Biochemist: The target is a bacterial type II toxin-antitoxin system toxin of the RelE/ParE family.

Target sequence: MRVFKTKWFVRYARRERIKDQSLCEAIERAERGMIDADLGGGVIKQRVGRAGRGRSAGYRVLAAYRCGDRAVFLYGFAKNERDNIEDDELATLSEIATGWLTANDQGLMRALDGGFLQEVGYDEEKQDS

Starting nanobody, numbered sequentially: EVQLVESGGGLVQPGRSLTLSCAASGFKSRFYEYGWYRQAPGKQRELVAAIDSLGIKYADSVKGRFTISRDNAKNSIYLQMNSLRPEDTALYYCARENLAAAPGDAFVWGQGTQVTVSS

A model of the two together, with the target as the first chain:
């Protein structure tokens, strides 16, 4: 299972202080079947918190997700700033998600080398992580 | 079907100012970064300034002299260039990057507008 952030999401997470560990935990929950919302088109929505805060008052993050394979974080928002994703935004995210979910391993490596993706911060095993 | 059309280039003397405009057609998205890039003959294209929903960034070489701005009502991006130097001479491009997209779908480029700074 590999987890990535797009350029937009790297900048968003840095600004909002969303840690890579929180993103990994959100995907670990999805791997166990705990998906907060399946938006279709390969896009899931998961709740995440800020460092030390918990999920209920925090953020919603949207990822292109294939179980057992990959997750690419595309978008995020704080609950107090937005209530919902507009239909045209979701259509755009689904098209983007298709591109990331159909990329082969070499395509992912080229995206990493070109700075279009950043792999989530560390290589710890899924045990207790 | 996004189009980017630059204007405002020209010949100016060192120390003077110039404003570039970029008219963008098509839908706006939170993922789009609009930027100005420049390319001098024989050089690689470089980022000058960029603006998106998260903030603004500048190349070190123009910081303090250039200002990027956006007018959402006019769907336009501007570059105010002050204290121009001969080294600023280049073809200036407006570009849109989809910061969430894979490389093949990321960029849309304008045709460019020439800025020449000479004494």
């Amino acid at each position: 299972m590999r987890v990535f952030k797009t350029k937009w999401f790297v900048r968003y997470a840095r600004r909002e202080r969303i840690k890579d560990q929180s993103l990994c935990e959100a995907i670990e929950r999805a791997e166990r079947g705990m998906i907060d919302a399946d938006l279709g088109g390969g896009v899931i929505k998961q709740r995440v918190g800020r460092a030390g805060r918990g999920r209920s008052a925090g953020y919603r993050v949207l990822a292109a997700y294939r179980c057992g394979d990959r997750a690419v974080f595309l978008y995020g928002f704080a609950k107090n700033e937005r209530d919902n994703i507009e239909d045209d935004e979701l259509a755009t995210l689904s098209e983007i998600a298709t591109g990331w979910l159909t990329a082969n391993d070499q395509g992912l490596m080229r995206a990493l080398d070109g700075g279009f993706l950043q792999e989530v911060g560390y290589d710890e095993e899924k045990q207790d992580s | 079907e996004v189009q980017l059309v630059e204007s405002g280039g020209g010949l100016v003397q060192p120390g003077r100012s110039l404003t570039l405009s970029c008219a963008a057609s098509g839908f706006k998205s939170r993922f789009y970064e609009y930027g100005w890039y420049r390319q001098a003959p024989g050089k690689q294209r470089e980022l000058v300034a960029a603006i998106d929903s998260l903030g603004i960034k500048y190349a070190d070489s123009v910081k303090g002299r250039f200002t990027i701005s956006r007018d959402n009502a006019k769907n336009s991006i501007y570059l105010q260039m002050n204290s121009l130097r001969p080294e600023d001479t280049a073809l200036y491009y407006c570009a849109r990057e989809n910061l969430a997209a894979a490389p093949g779908d990321a960029f849309v480029w304008g045709q460019g507008t020439q800025v020449t700074v000479s004494s």

Structural biologist: All structures and binding effects here are computed predictions, not measurements.

Biochemist: What does changing the binder's alanine 102 to leucine do in CDR3?

Structural biologist: Predicted binding is about the same. Alanine rests against the target's Trp100, and leucine also reaches the adjacent Gly99, to no evident benefit. The starting nanobody remains our template.

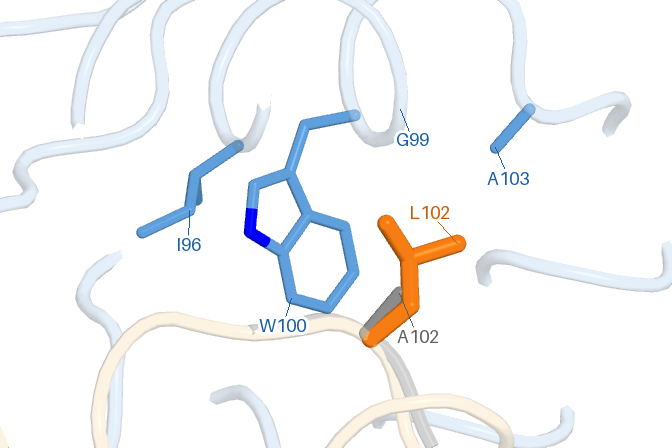
Alanine 102 to leucine near target Gly99 and Trp100, with the old side chain gray, the new one orange and target residues blue. Here and below, any dashes link polar atoms that lie close in one sampled model; the text follows the consensus of the predictions, so the two can differ.

Biochemist: And phenylalanine 31 to histidine, in CDR1?

Structural biologist: That variant is predicted to bind worse. Phenylalanine sits against the target's Trp8, Tyr75 and Leu93. The variant cannot be placed reliably, but a smaller, more polar ring probably suits this hydrophobic patch poorly.

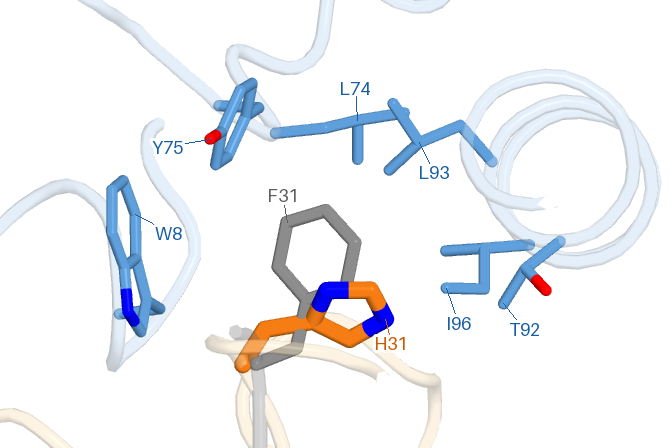
Phenylalanine 31 to histidine, with target Trp8, Tyr75 and Leu93.

Biochemist: What about alanine 100 to leucine, alanine 102 to leucine and glycine 104 to proline, all in CDR3?

Structural biologist: The modelled interface holds level. The binder's Leu100 keeps the backbone hydrogen bond to target Trp100 and adds packing against target Trp8 and Leu74. Its Leu102 again reaches target Gly99, while position 104 makes no lasting contact either way. The extra contacts bring no net gain, so the template stands.

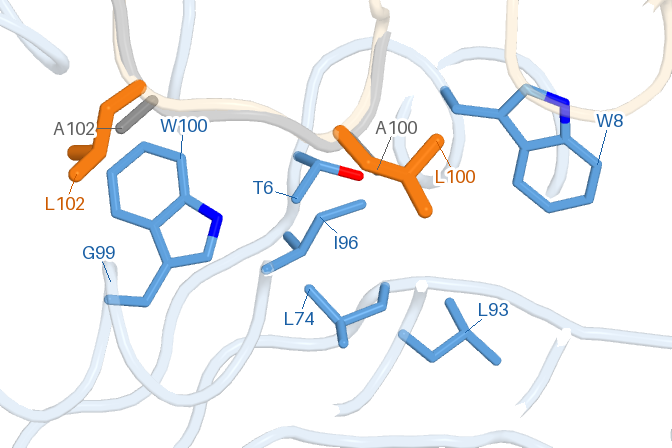
Alanines 100 and 102 to leucine, among target Trp8, Leu74, Gly99 and Trp100.

Biochemist: Suppose we combine arginine 30 to histidine and glutamate 33 to arginine in CDR1 with leucine 99 to isoleucine in CDR3?

Structural biologist: Predicted binding hardly changes. Position 30 trades its salt bridge with target Glu89 for a hydrogen bond, position 33 loses its salt bridge to target Arg11, and position 99 loses backbone hydrogen bonds to target Lys7 and Trp8. New packing elsewhere and less repulsion from target Arg82 may compensate. None of these substitutions is kept.

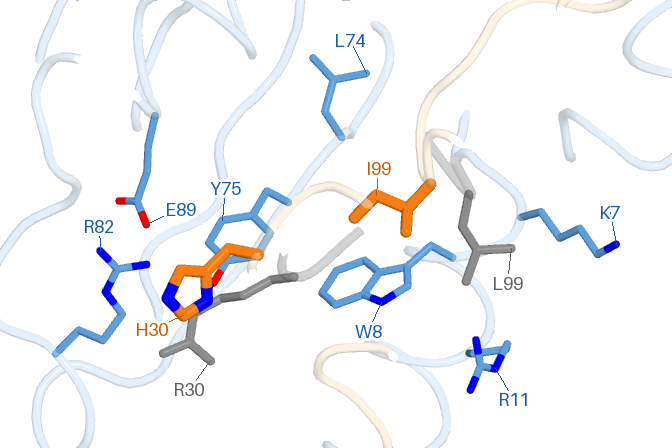
Arginine 30 to histidine and leucine 99 to isoleucine, with target Lys7, Trp8, Arg82 and Glu89.

Biochemist: How about glutamate 33 to proline, aspartate 52 to tyrosine in CDR2, and alanine 102 to leucine?

Structural biologist: The modelled interface deteriorates sharply, and no dependable binding arrangement emerges. Both acidic residues form salt bridges with target Arg11 in the template. Losing them is a plausible cause, though proline could also distort the loop, and the effects cannot be separated.

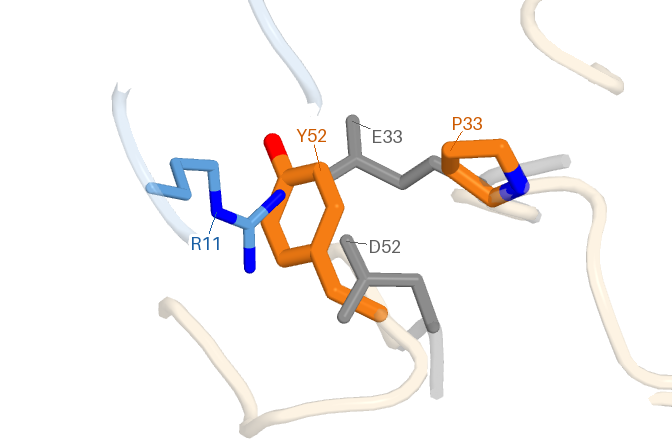
Aspartate 52 to tyrosine and glutamate 33 to proline near target Arg11, overlaid on the template's pose.

Biochemist: And glutamate 97 to tyrosine, in CDR3?

Structural biologist: It is predicted to weaken binding. Glutamate forms a salt bridge with target Lys7. Tyrosine hydrogen-bonds to that lysine and lies against it and target Phe116, which apparently cannot replace the charge pairing.

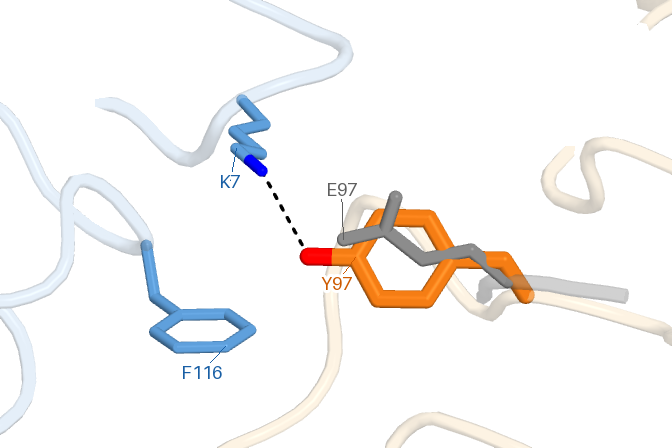
Glutamate 97 to tyrosine, with target Lys7 and Phe116.

Biochemist: What happens with serine 29 to leucine, in CDR1?

Structural biologist: The modelled interface improves. Serine has no consistent partner, whereas leucine lies against the target's helical Glu89 and Thr92. The binder's Ser53 also gains a hydrogen bond to target Trp8. Covering more of the helix may explain the gain, and this variant becomes the template.

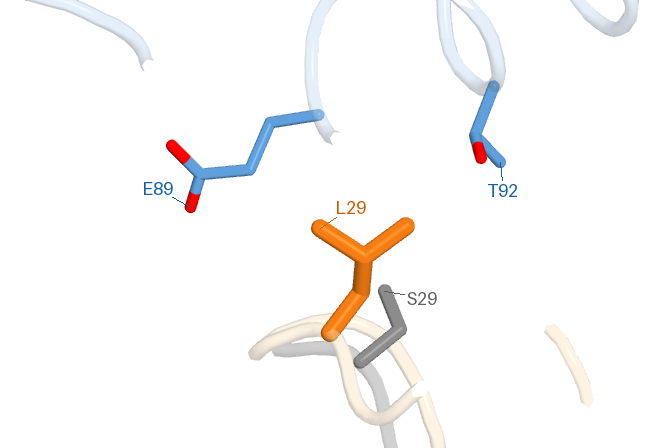
Serine 29 to leucine beside target Glu89 and Thr92.

Biochemist: Next door, what about arginine 30 to threonine?

Structural biologist: This is predicted to bind worse. The backbone hydrogen bond to target Trp8 survives, but packing against target Tyr75 disappears, probably because threonine lacks the reach. Arginine stays.

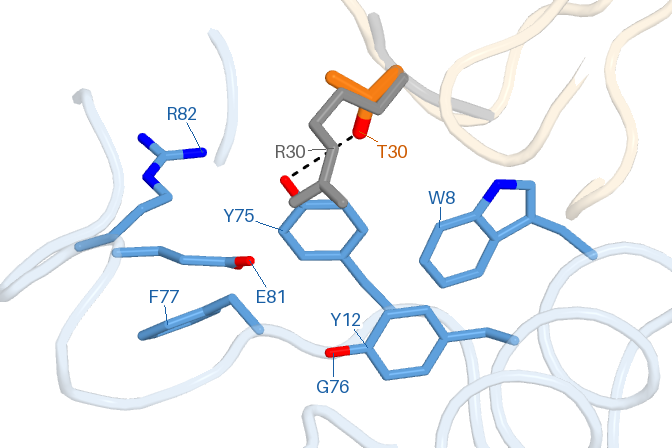
Arginine 30 to threonine, with target Trp8, Tyr75 and Arg82.

Biochemist: And alanine 100 to isoleucine?

Structural biologist: Predicted binding stays level, so the template is unchanged. Isoleucine retains alanine's contacts with target Thr6, Ile96 and Trp100 and adds Leu74. Meanwhile the binder's Phe31 loses contact with target Ile96, perhaps cancelling the gain.

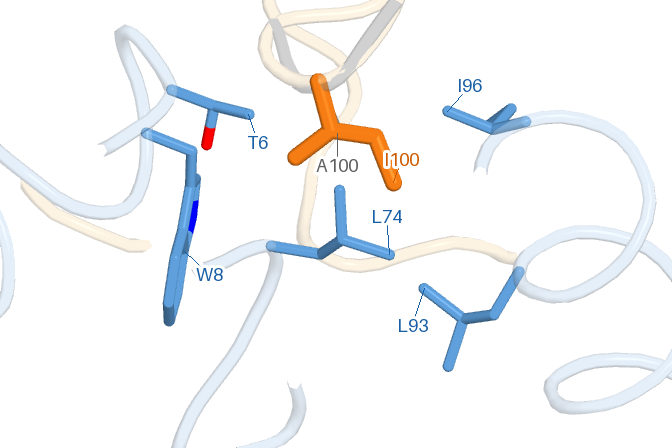
Alanine 100 to isoleucine among target Thr6, Leu74 and Ile96.

Biochemist: What does alanine 106 to serine do, in CDR3?

Structural biologist: It leaves the modelled interface about as good as before. Neither residue touches the target consistently here, so the hydroxyl presumably has little to offer. The binder's Lys28 picks up a contact with target Glu89, but serine is not kept.

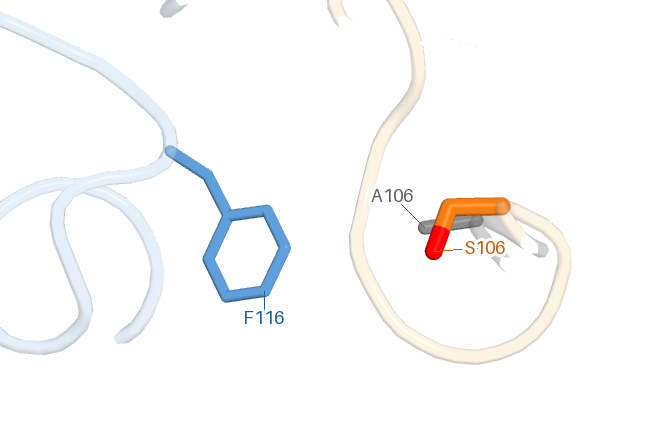
Alanine 106 to serine, with target Phe116.

Biochemist: Now take glycine 55 to aspartate in CDR2, with alanine 100 to isoleucine and alanine 102 to leucine.

Structural biologist: Together they are predicted to strengthen binding, giving a new template. The binder's Ile100 adds target Leu74, its Leu102 adds target Gly99, and its Leu99 now meets target Arg11. Glycine 55 only grazes that arginine, and aspartate has no stable partner. Each CDR3 substitution is neutral alone in earlier variants and the aspartate is untested alone, so none can take the credit.

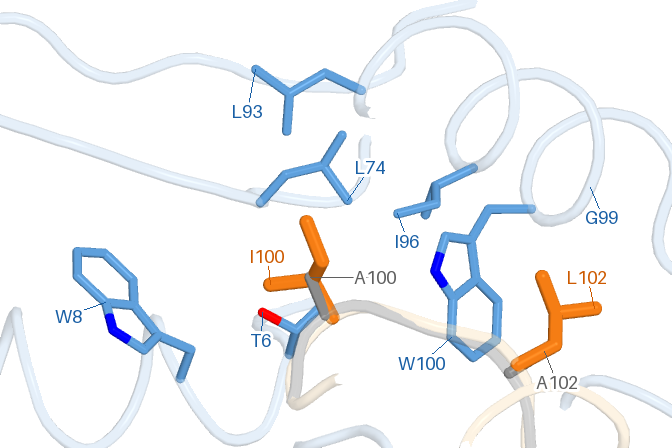
Alanine 100 to isoleucine and alanine 102 to leucine, with target Leu74, Ile96, Gly99 and Trp100.

Biochemist: And aspartate 52 to serine?

Structural biologist: The variant is predicted to bind better and becomes the template. Position 52 gives up its salt bridge and merely brushes target Arg11, but the binder's Asp55 now forms that bridge. Less crowding of negative charges around one arginine may help, even though binder Phe31 loses target Trp8 and binder Leu54 loses target Arg15.

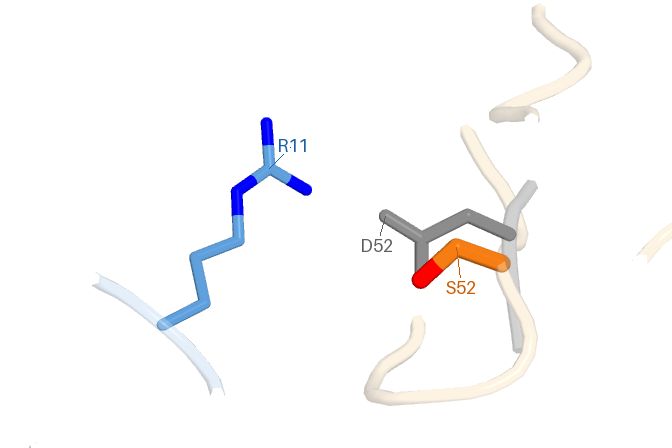
Aspartate 52 to serine beside target Arg11.

Biochemist: What if we return isoleucine 100 to alanine?

Structural biologist: The modelled interface deteriorates. Alanine loses the target's Trp8 and Leu74, and renewed packing by the binder's Leu29 and Phe31 apparently falls short of compensating. Isoleucine stays, and its earlier neutrality suggests that its value depends on the surrounding residues.

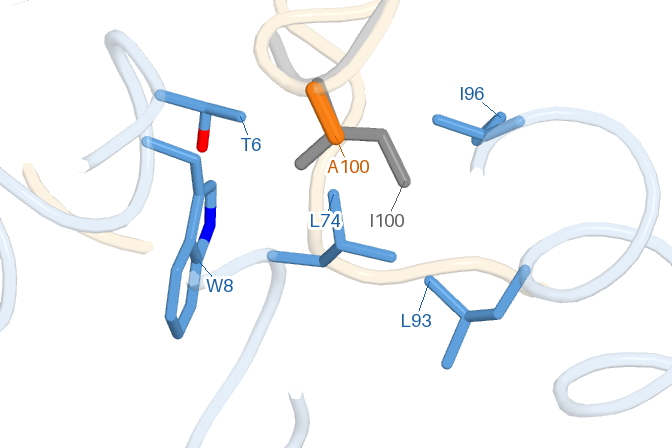
Isoleucine 100 to alanine, with target Thr6, Trp8, Leu74 and Ile96.

Biochemist: How do arginine 30 to asparagine, leucine 102 to glutamine and proline 103 to leucine fare together?

Structural biologist: They are predicted to weaken binding greatly. Asparagine replaces the salt bridge to target Glu89 with a hydrogen bond and loses target Trp8 and Tyr75. In CDR3, positions 102 and 103 leave the target's Gly99, Trp100, Ala111 and Phe116 for a backbone hydrogen bond and a glancing contact at its Arg110. Lost packing in both loops probably contributes.

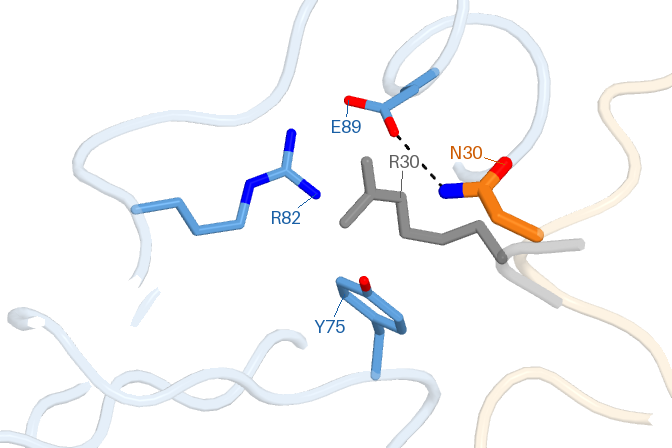
Arginine 30 to asparagine, with target Tyr75, Arg82 and Glu89.

Biochemist: And isoleucine 100 to aspartate?

Structural biologist: That is predicted to bind far worse, with no trustworthy placement on the target. Isoleucine nestles among target Thr6, Trp8, Leu74 and Ile96. Burying a charge in such nonpolar surroundings is likely to be costly.

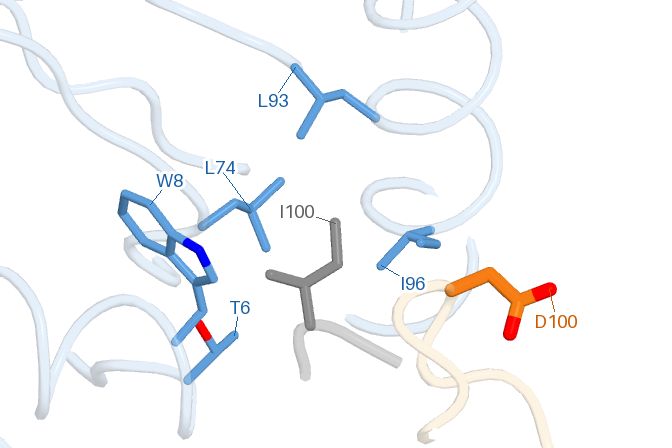
Isoleucine 100 to aspartate, overlaid on the template's pose among target Trp8, Leu74 and Ile96.

Biochemist: What about alanine 106 to tyrosine?

Structural biologist: The modelled interface deteriorates, so alanine stays. In this template either residue touches target Phe116, but with tyrosine the binder's Ile100 loses target Leu74. The bulky ring may nudge CDR3 out of place.

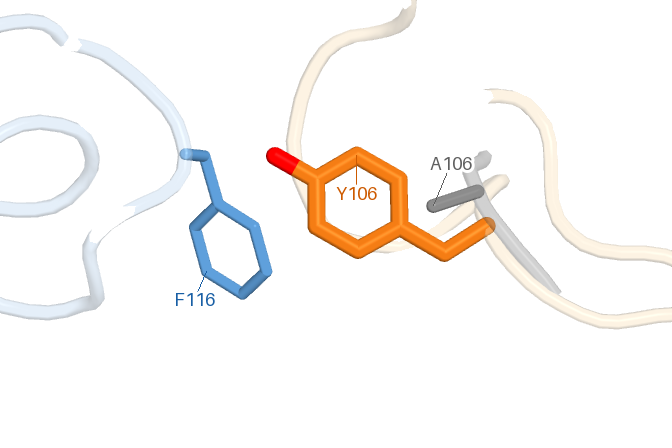
Alanine 106 to tyrosine beside target Phe116.

Biochemist: Which variant comes out best overall?

Structural biologist: The one carrying Leu29, Ser52, Asp55, Ile100 and Leu102. It is predicted to bind far better than the starting nanobody, with a confidently modelled interface.

Its sequence: EVQLVESGGGLVQPGRSLTLSCAASGFKLRFYEYGWYRQAPGKQRELVAAISSLDIKYADSVKGRFTISRDNAKNSIYLQMNSLRPEDTALYYCARENLIALPGDAFVWGQGTQVTVSS

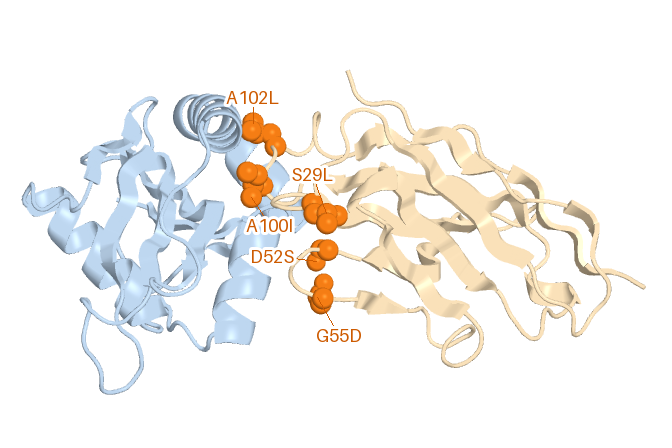
The whole final complex, with the target pale blue, the binder pale orange and side chains that differ from the start as orange spheres.

Biochemist: So what does this target want from a binder?

Structural biologist: The predictions favor hydrophobic packing flanked by charge pairs. The binder's Phe31 covers target Tyr75 and Leu93, its Leu54 and Leu99 meet target Trp8, and its Ile100 reaches target Leu74. Its Leu102 and Pro103 cover target Trp100 and Phe116 respectively. Leucine is also favored at binder position 29, although its contacts do not persist in the final model.

For charge pairing, they favor binder Arg30 facing target Glu89, binder Glu97 facing target Lys7, and acids at binder positions 33 and 55 facing target Arg11, with serine at 52. They disfavor histidine at 31, short polar residues at 30, a negative charge at 100, a bulky ring at 106, and combinations that leave target Arg11 without an acidic partner.